Side-chain swaps in a minibinder against a peroxiredoxin

The target was a thioredoxin-dependent peroxiredoxin from Micromonosporaceae.

Target sequence: MSDPNGLIQPGHAPPDFTLPATPAGDPVGPGQFRGRPVVLAFYPADWSPVCGDQMSLYQSAAPVFAQYDAVVLGVSVDGIWSHRAFAESRGIEFPLLADFEPKGEVARAYGAYQPQGEAARALVVLDPAGVVTWSHLSPPDVNPGADGIFDALDKLAAERKVTTG

Starting binder sequence: GKEEIKEIIELLELAVFLINHGLNSKRMINFFITYVDREFDVEDEEIQELFDELEKMKNTKDKEEVVDKMKEVIRKLYEIAERQ

The predicted pose of the binder on its target:
Amino acid sequence: MSDPNGLIQPGHAPPDFTLPATPAGDPVGPGQFRGRPVVLAFYPADWSPVCGDQMSLYQSAAPVFAQYDAVVLGVSVDGIWSHRAFAESRGIEFPLLADFEPKGEVARAYGAYQPQGEAARALVVLDPAGVVTWSHLSPPDVNPGADGIFDALDKLAAERKVTTG
Amino acid sequence: GKEEIKEIIELLELAVFLINHGLNSKRMINFFITYVDREFDVEDEEIQELFDELEKMKNTKDKEEVVDKMKEVIRKLYEIAERQ
């Protein structure tokens, strides 16, 4: 079901993809992490202060994401060289994916591409089967934090316990 | 031992940092307690009482109050580590 704003909604299974990713440029995509929740953090551009603060927060929260066995992937239209420098400058160790060519192709598929030529600031949580369980569109100048992501991960963890036990 | 307590302190310092950067304090208390329960076999009764004090604050709405308690627990853990 589409949202009036176009961002992919819970219940949809987006097309799989791979993109060049930090640090080495190897192809990375959510399909490689089936069995684990995947957090896709779309952001407008490397080097903006809001994007930097957001990505730095997710890096600092890595031990919290690890408790959920969750994978975090950052996605913007910047090329891999910009991603490498940005990741190094901020100490970001999770992959930053270069949605560079075709420009914003992945962001477009997720409904997270803006007319001005950048990804929206958007969060998408995929369950272990690759189905969207939660998504959130943030204003471009507002850091969405991580609590919405963790609420979604909590819900997934609770559903697994009920199903298995 | 002293090394284990230092690791616990570092984890609690991370929790304080994350709360100060906007994460929910109840989530951070739960994260800390879950992590130490899983990764450490803490048998020291004094340390366990400190963890209980933090757990009692799960429903405290004032983030600053939670952070102040976490800092107090850090100081007490540091004192215990000095005795090791």

All structures and binding changes described here were computed predictions, not experimental observations.

Step 1 applied R27N+T34D+R38L to the binder's second helix. Arg27 had formed salt bridges with the target's Asp147, Asp151 and Asp154 and lain against its Phe150, while Thr34 and Arg38 grazed target Gln67. It seemed from the prediction that these swaps left affinity far lower than at the start. No reliable binding arrangement emerged. Removing positive charge beside an acidic patch was a possible cause, although the swaps could not be separated.

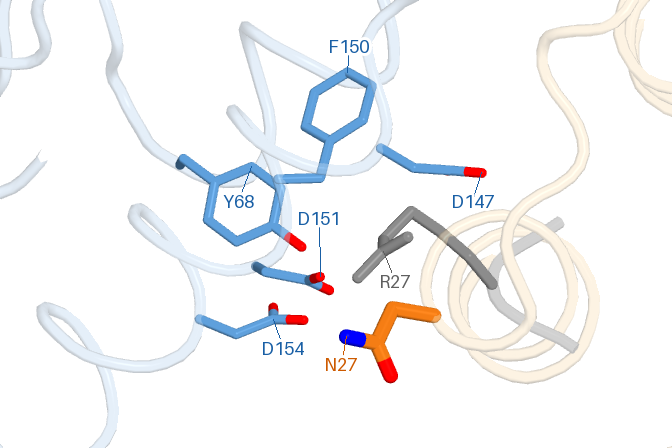
R27N, overlaid on the earlier pose near target Asp147, Phe150, Asp151 and Asp154, with the old side chain gray, the new one orange and target residues blue. Only one of the repeated predictions is pictured each time, with dashes for its possible hydrogen bonds; a bond that most other predictions lack is treated as absent in the text.

Step 2 made L11I in the first helix, where Leu11 had no lasting contact with the target. The predicted effect on binding was favorable, and the swap was kept. Ile11 also made no lasting contact, so the interface did not explain the gain.

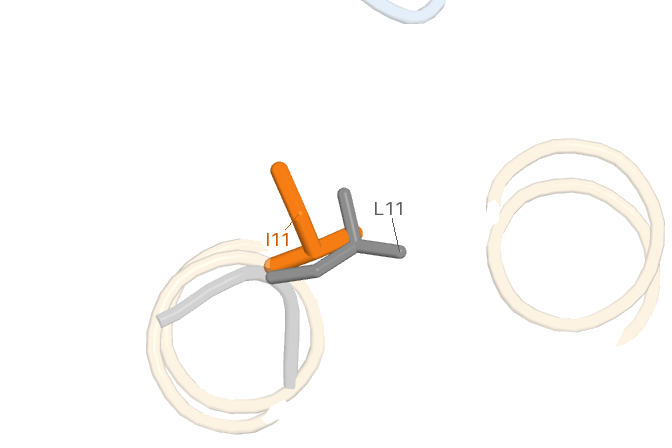
L11I, with no target residue near enough to draw.

Step 3 added I5V+H21Q+K71E. In the first helix, His21 had only brushed target Leu57 and Ile5 made no steady contact; nor did Lys71 in the fourth. All told, the variant was predicted to bind more strongly, and it became the best design so far. Gln21 rested against Leu57, while Val5 and Glu71 remained uninvolved. The flexible glutamine may have fitted the leucine better than the ring did, but its share of the gain was not isolated.

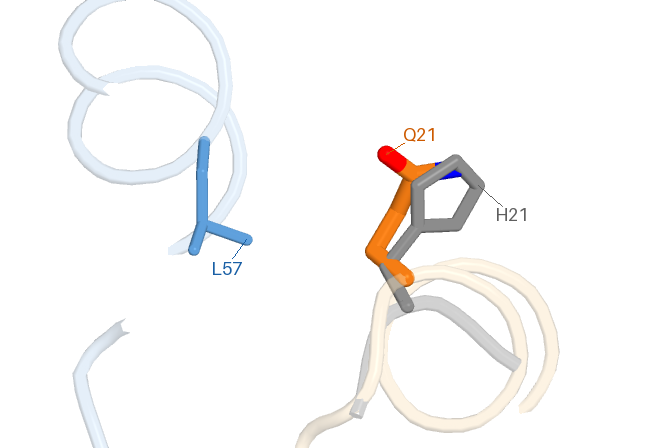
H21Q beside target Leu57.

Step 4 made L23V in the loop between the first two helices. In the best design so far, Leu23 touched both Leu57 and Phe150 of the target. With valine in its place, modelled affinity fell. Val23 kept Phe150 but lost Leu57, suggesting that it was too short to span the two hydrophobic residues.

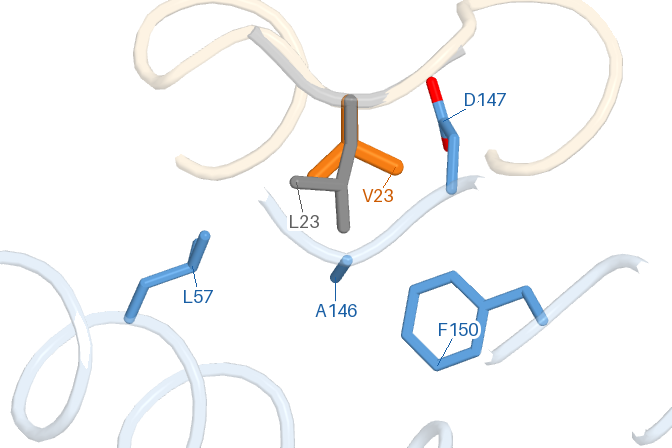
L23V among target Leu57, Ala146, Asp147 and Phe150.

Step 5 combined L18D+F31Y+R38N. Leu18, in the first helix, had covered target Ser60 and Ala61. Phe31, in the second, had lain across target Pro63, Val64 and Gln67, with a backbone hydrogen bond to Gln67, which Arg38 also skimmed. The model suggested that the combination severely hindered recognition of the target. The binder could not be placed with confidence, perhaps because burying a carboxylate or hydroxyl against largely nonpolar surface was costly.

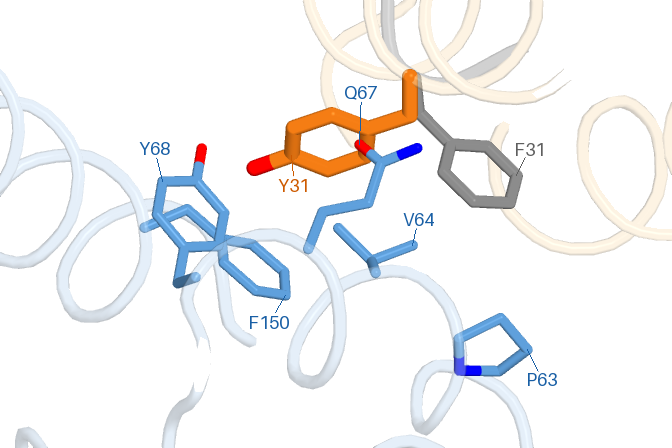
F31Y, overlaid on the earlier pose near target Pro63, Val64 and Gln67.

Step 6 introduced L14A+Q21M+Y35Q. Leu14, in the first helix, had sat against target Pro63 and Gln21 against Leu57, while Tyr35, in the second, lightly touched Gln67. These swaps appeared to leave predicted affinity much lower than in the best design so far. Ala14 lost steady contact, Met21 retained Leu57, and Gln35 formed a hydrogen bond to Gln67. Uncovering Pro63 may have cost more than that bond returned.

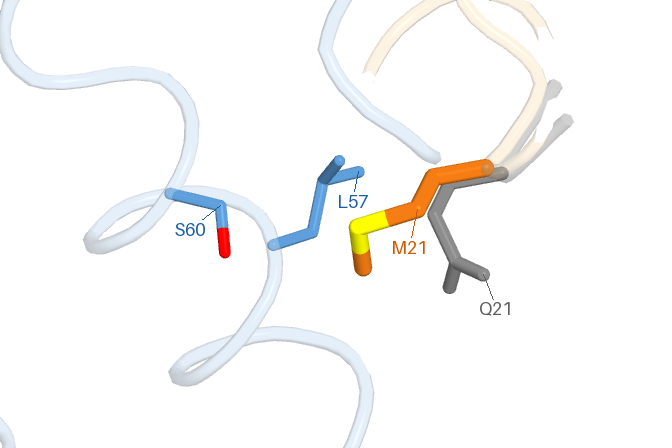
Q21M beside target Leu57 and Ser60.

Step 7 made F17Y+L18M+F31A. Phe17, in the first helix, had contacted target Ser60, Leu18 both Ser60 and Ala61, and Phe31 the Pro63, Val64 and Gln67 patch. The computed effect on binding was strongly unfavorable. No dependable pose was found. Reducing Phe31 to a methyl group probably left a gap, though the other swaps could have contributed.

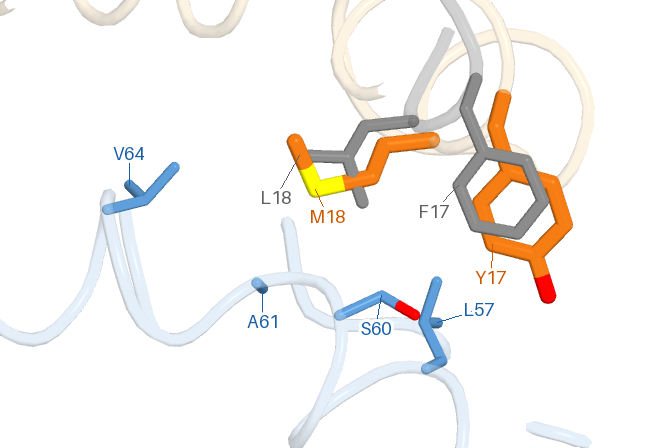
L18M and F17Y near target Leu57, Ser60, Ala61 and Val64.

Step 8 made L14F alone, replacing the leucine that met target Pro63. Overall, this variant was predicted to bind far more weakly. Its position on the target became uncertain. Phenylalanine preserved the hydrophobic character, so the bulk or shape of its rigid ring was the likely problem.

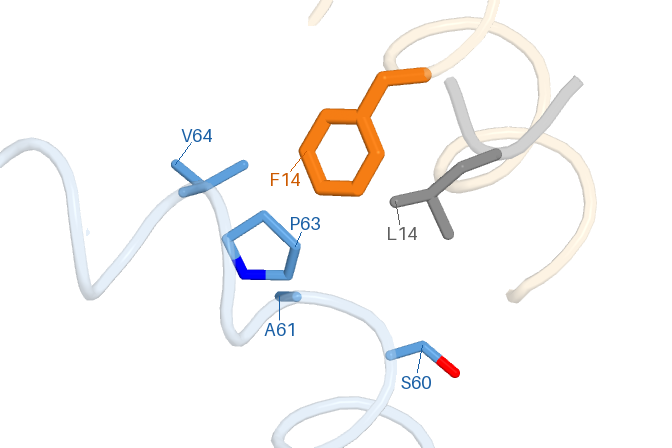
L14F near target Ser60, Ala61, Pro63 and Val64.

Step 9 made L23P, at the loop residue bridging target Leu57 and Phe150. When proline entered the loop, predicted affinity fell sharply. The complex had no well-defined arrangement. Like valine, proline lacks leucine's reach, and its constrained backbone may also have distorted the loop.

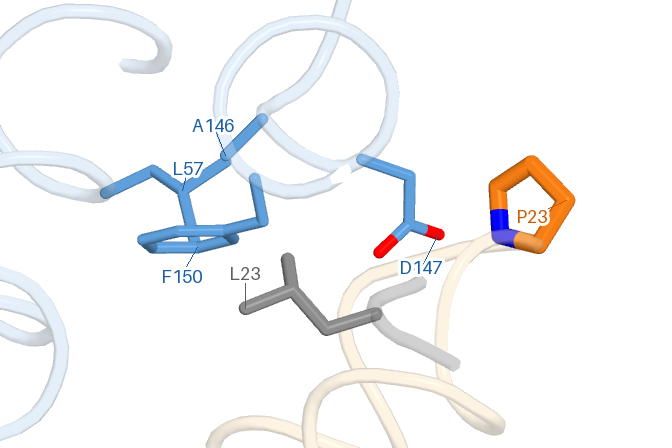
L23P, overlaid on the earlier pose near target Leu57, Asp147 and Phe150.

Step 10 made R27H, replacing the arginine that paired with target Asp147, Asp151 and Asp154 and touched Phe150. The model suggested that this had little effect on recognition, and the swap was not kept. His27 hydrogen-bonded to Asp147 and Asp151 and lay against Asp147 and Phe150. Elsewhere, binder Met28 reached Phe150 and Arg38 gained a hydrogen bond to the Gln67 backbone, while Leu23 lost Phe150 and Phe31 lost its packing against Gln67. The new contacts apparently offset the losses, so the salt bridges seemed replaceable.

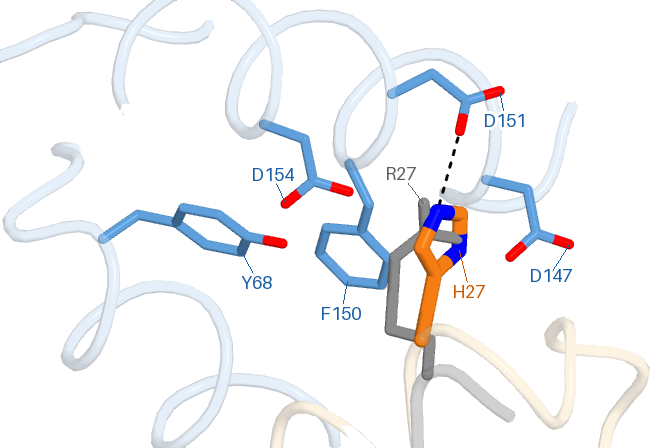
R27H among target Asp147, Phe150, Asp151 and Asp154.

Step 11 combined L23M+F31L+R38Y. Leu23 had joined target Leu57 and Phe150, Phe31 had covered Pro63, Val64 and Gln67, and Arg38 had marginal contact with Gln67. Predicted affinity seemed to end up far lower. No trustworthy pose remained. Positions 23 and 31 both stayed hydrophobic, hinting that shape also mattered, although Tyr38 could not be excluded as a cause.

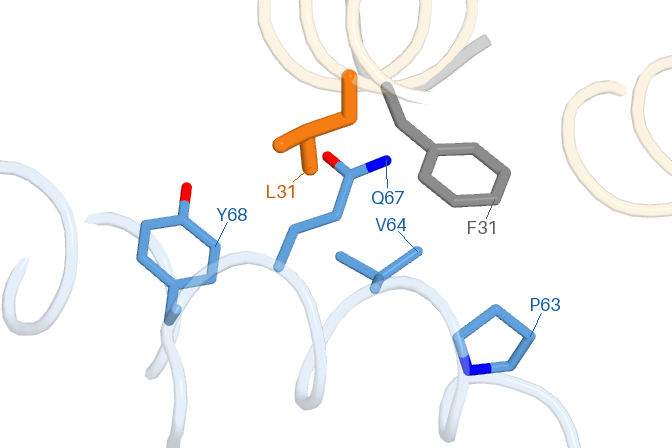
F31L near target Pro63, Val64, Gln67 and Tyr68.

Step 12 made L23V+N24D+K58E. Leu23 had touched target Leu57 and Phe150, its loop neighbor Asn24 had a backbone hydrogen bond to Asp147, and Lys58, in the third helix, had no stable contact. The modelled effect on binding was unfavorable. Val23 again lost Leu57, Asp24 kept the backbone bond, and Glu58 made no steady contact. The result resembled L23V alone, so the shorter side chain could have accounted for it.

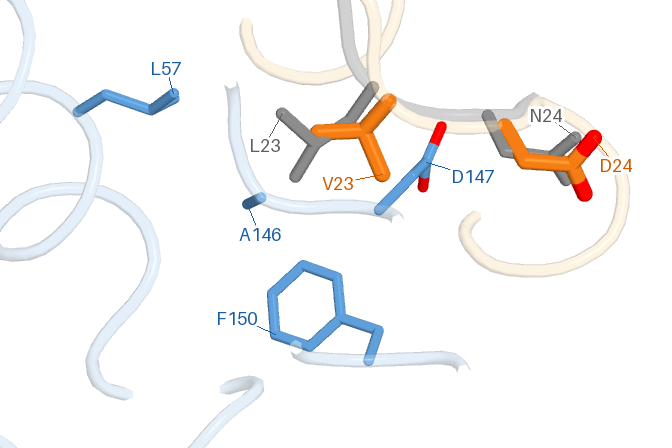
L23V and N24D near target Leu57, Asp147 and Phe150.

Step 13 introduced G22R+N24H+F31V. In the loop, Gly22 had grazed target Asp147 and Asn24 had made the backbone bond to it; Phe31 had rested on Pro63, Val64 and Gln67. All told, the variant was expected to bind much more weakly. The model found no convincing placement. Valine may have underfilled the phenylalanine's site, or the loop may have needed glycine's flexibility.

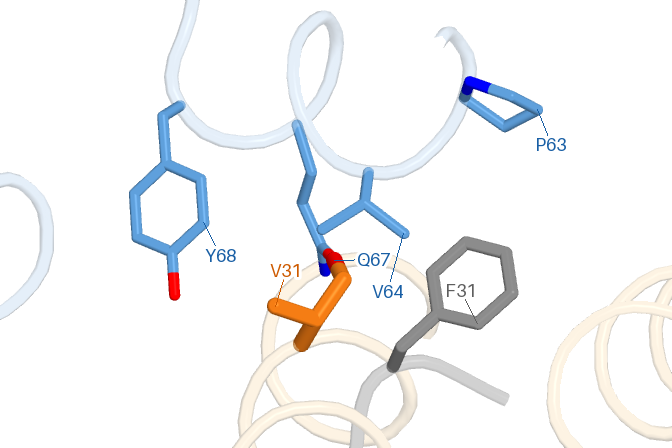
F31V near target Pro63, Val64, Gln67 and Tyr68.

Step 14 made Y35N, where the tyrosine had only slight contact with target Gln67. With asparagine in the binder, computed affinity fell. Asn35 touched Gln67 just as lightly, so contacts did not explain the loss. Asparagine's poor helix propensity was one possibility.

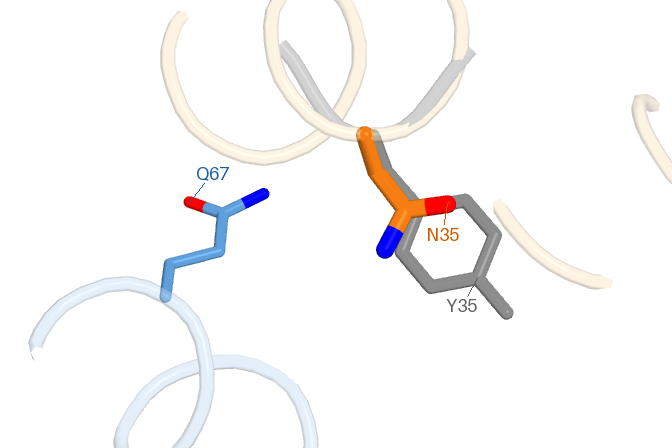
Y35N beside target Gln67.

Step 15 combined L14S+F17A+F31I. Leu14 had contacted target Pro63, Phe17 had contacted Ser60, and Phe31 had spanned Pro63, Val64 and Gln67. The model indicated that these swaps greatly hindered recognition. No pose was well supported. Each side chain became smaller, which probably stripped hydrophobic surface from both contacting helices.

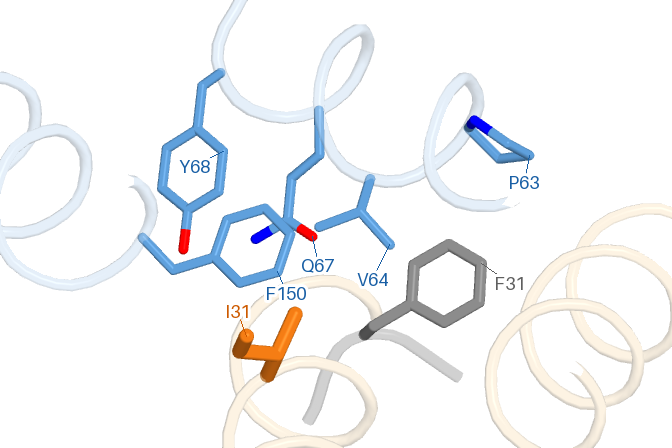
F31I near target Pro63, Val64 and Gln67.

Step 16 made L14T+Q21M+N24D, at residues that had engaged target Pro63, Leu57 and Asp147, respectively. The prediction appeared to leave affinity much lower. Thr14 lost Pro63 and only brushed Ser60, Met21 had just faint contact with Leu57, and Asp24 retained the backbone bond. As in step 6, a smaller residue at position 14 was a plausible cause, but both variants also carried Q21M.

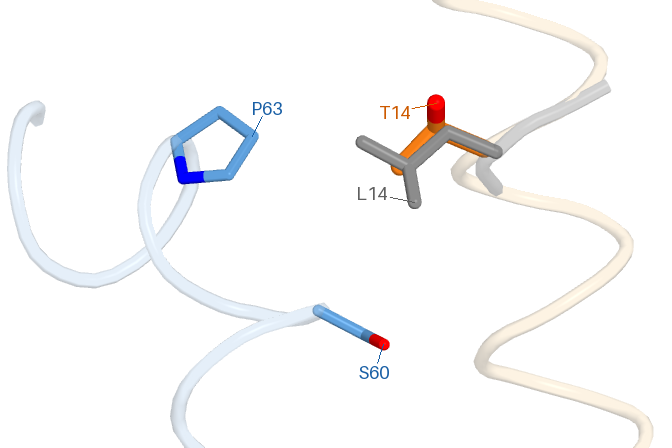
L14T near target Ser60 and Pro63.

Step 17 applied L14F+R27W+F31T. Leu14 had met target Pro63, Arg27 the aspartate cluster and Phe150, and Phe31 the surface around Val64. The predicted effect on binding was highly unfavorable. The binder again lacked a reliable position. L14F alone had done the same, so little could be inferred about the other swaps.

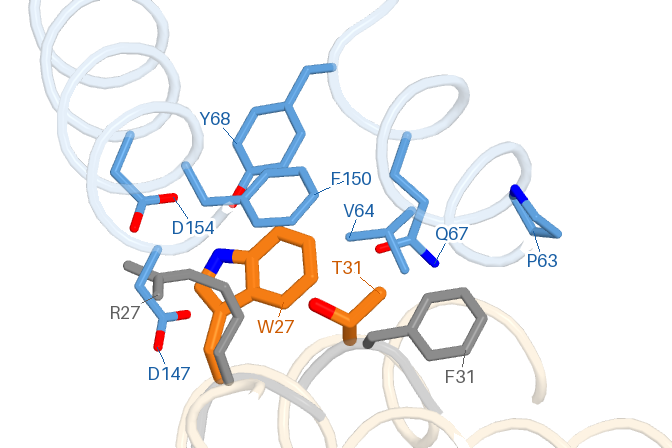
R27W and F31T, overlaid on the earlier pose near target Pro63, Val64, Gln67, Asp147, Phe150 and Asp154.

Step 18 made L18S, replacing the leucine over target Ser60 and Ala61. In sum, the variant was predicted to bind far more weakly. No credible pose was obtained, probably because a small polar side chain could not replace leucine's nonpolar packing.

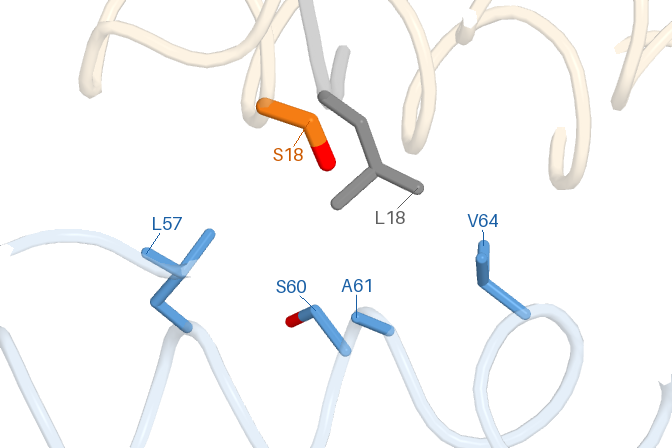
L18S near target Leu57, Ser60, Ala61 and Val64.

The best design overall came from step 3 and carried I5V+L11I+H21Q+K71E. It was predicted to bind far better than the starting design, with a confidently modelled interface.

Final binder sequence: GKEEVKEIIEILELAVFLINQGLNSKRMINFFITYVDREFDVEDEEIQELFDELEKMKNTKDKEEVVDKMEEVIRKLYEIAERQ

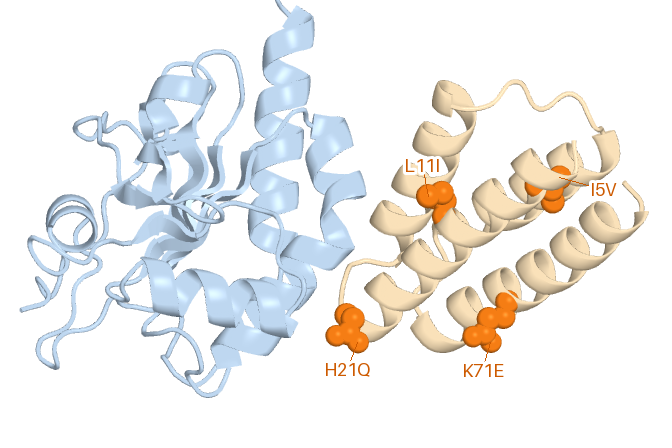
The final complex, with the target pale blue, the binder pale orange and side chains differing from the start as orange spheres.

The predictions favored closely fitted hydrophobic side chains along the target helix running from Leu57 to Gln67. Single swaps supported binder Leu14 against Pro63, Leu18 over Ser60 and Ala61, and Leu23 between Leu57 and Phe150. Phe31 over Pro63, Val64 and Gln67 also appeared important, as every variant replacing it lost its pose, though it was never changed alone. Binder Phe17, Gln21, Met28 and Thr34 completed this surface, contacting target Ser60, Leu57, Val64 and Gln67, respectively.

At the target's acidic patch, the predictions favored a residue at binder position 27 that could donate hydrogen bonds to the aspartates while lying against Phe150, with arginine and histidine performing similarly. The backbone bond from position 24 to target Asp147 persisted with asparagine or aspartate. Away from steady contact, they preferred isoleucine to leucine at position 11. They argued against phenylalanine at binder position 14, small polar residues at 18, valine or proline at 23 and asparagine at 35, and, less certainly, against shrinking the side chains at 14 and 31.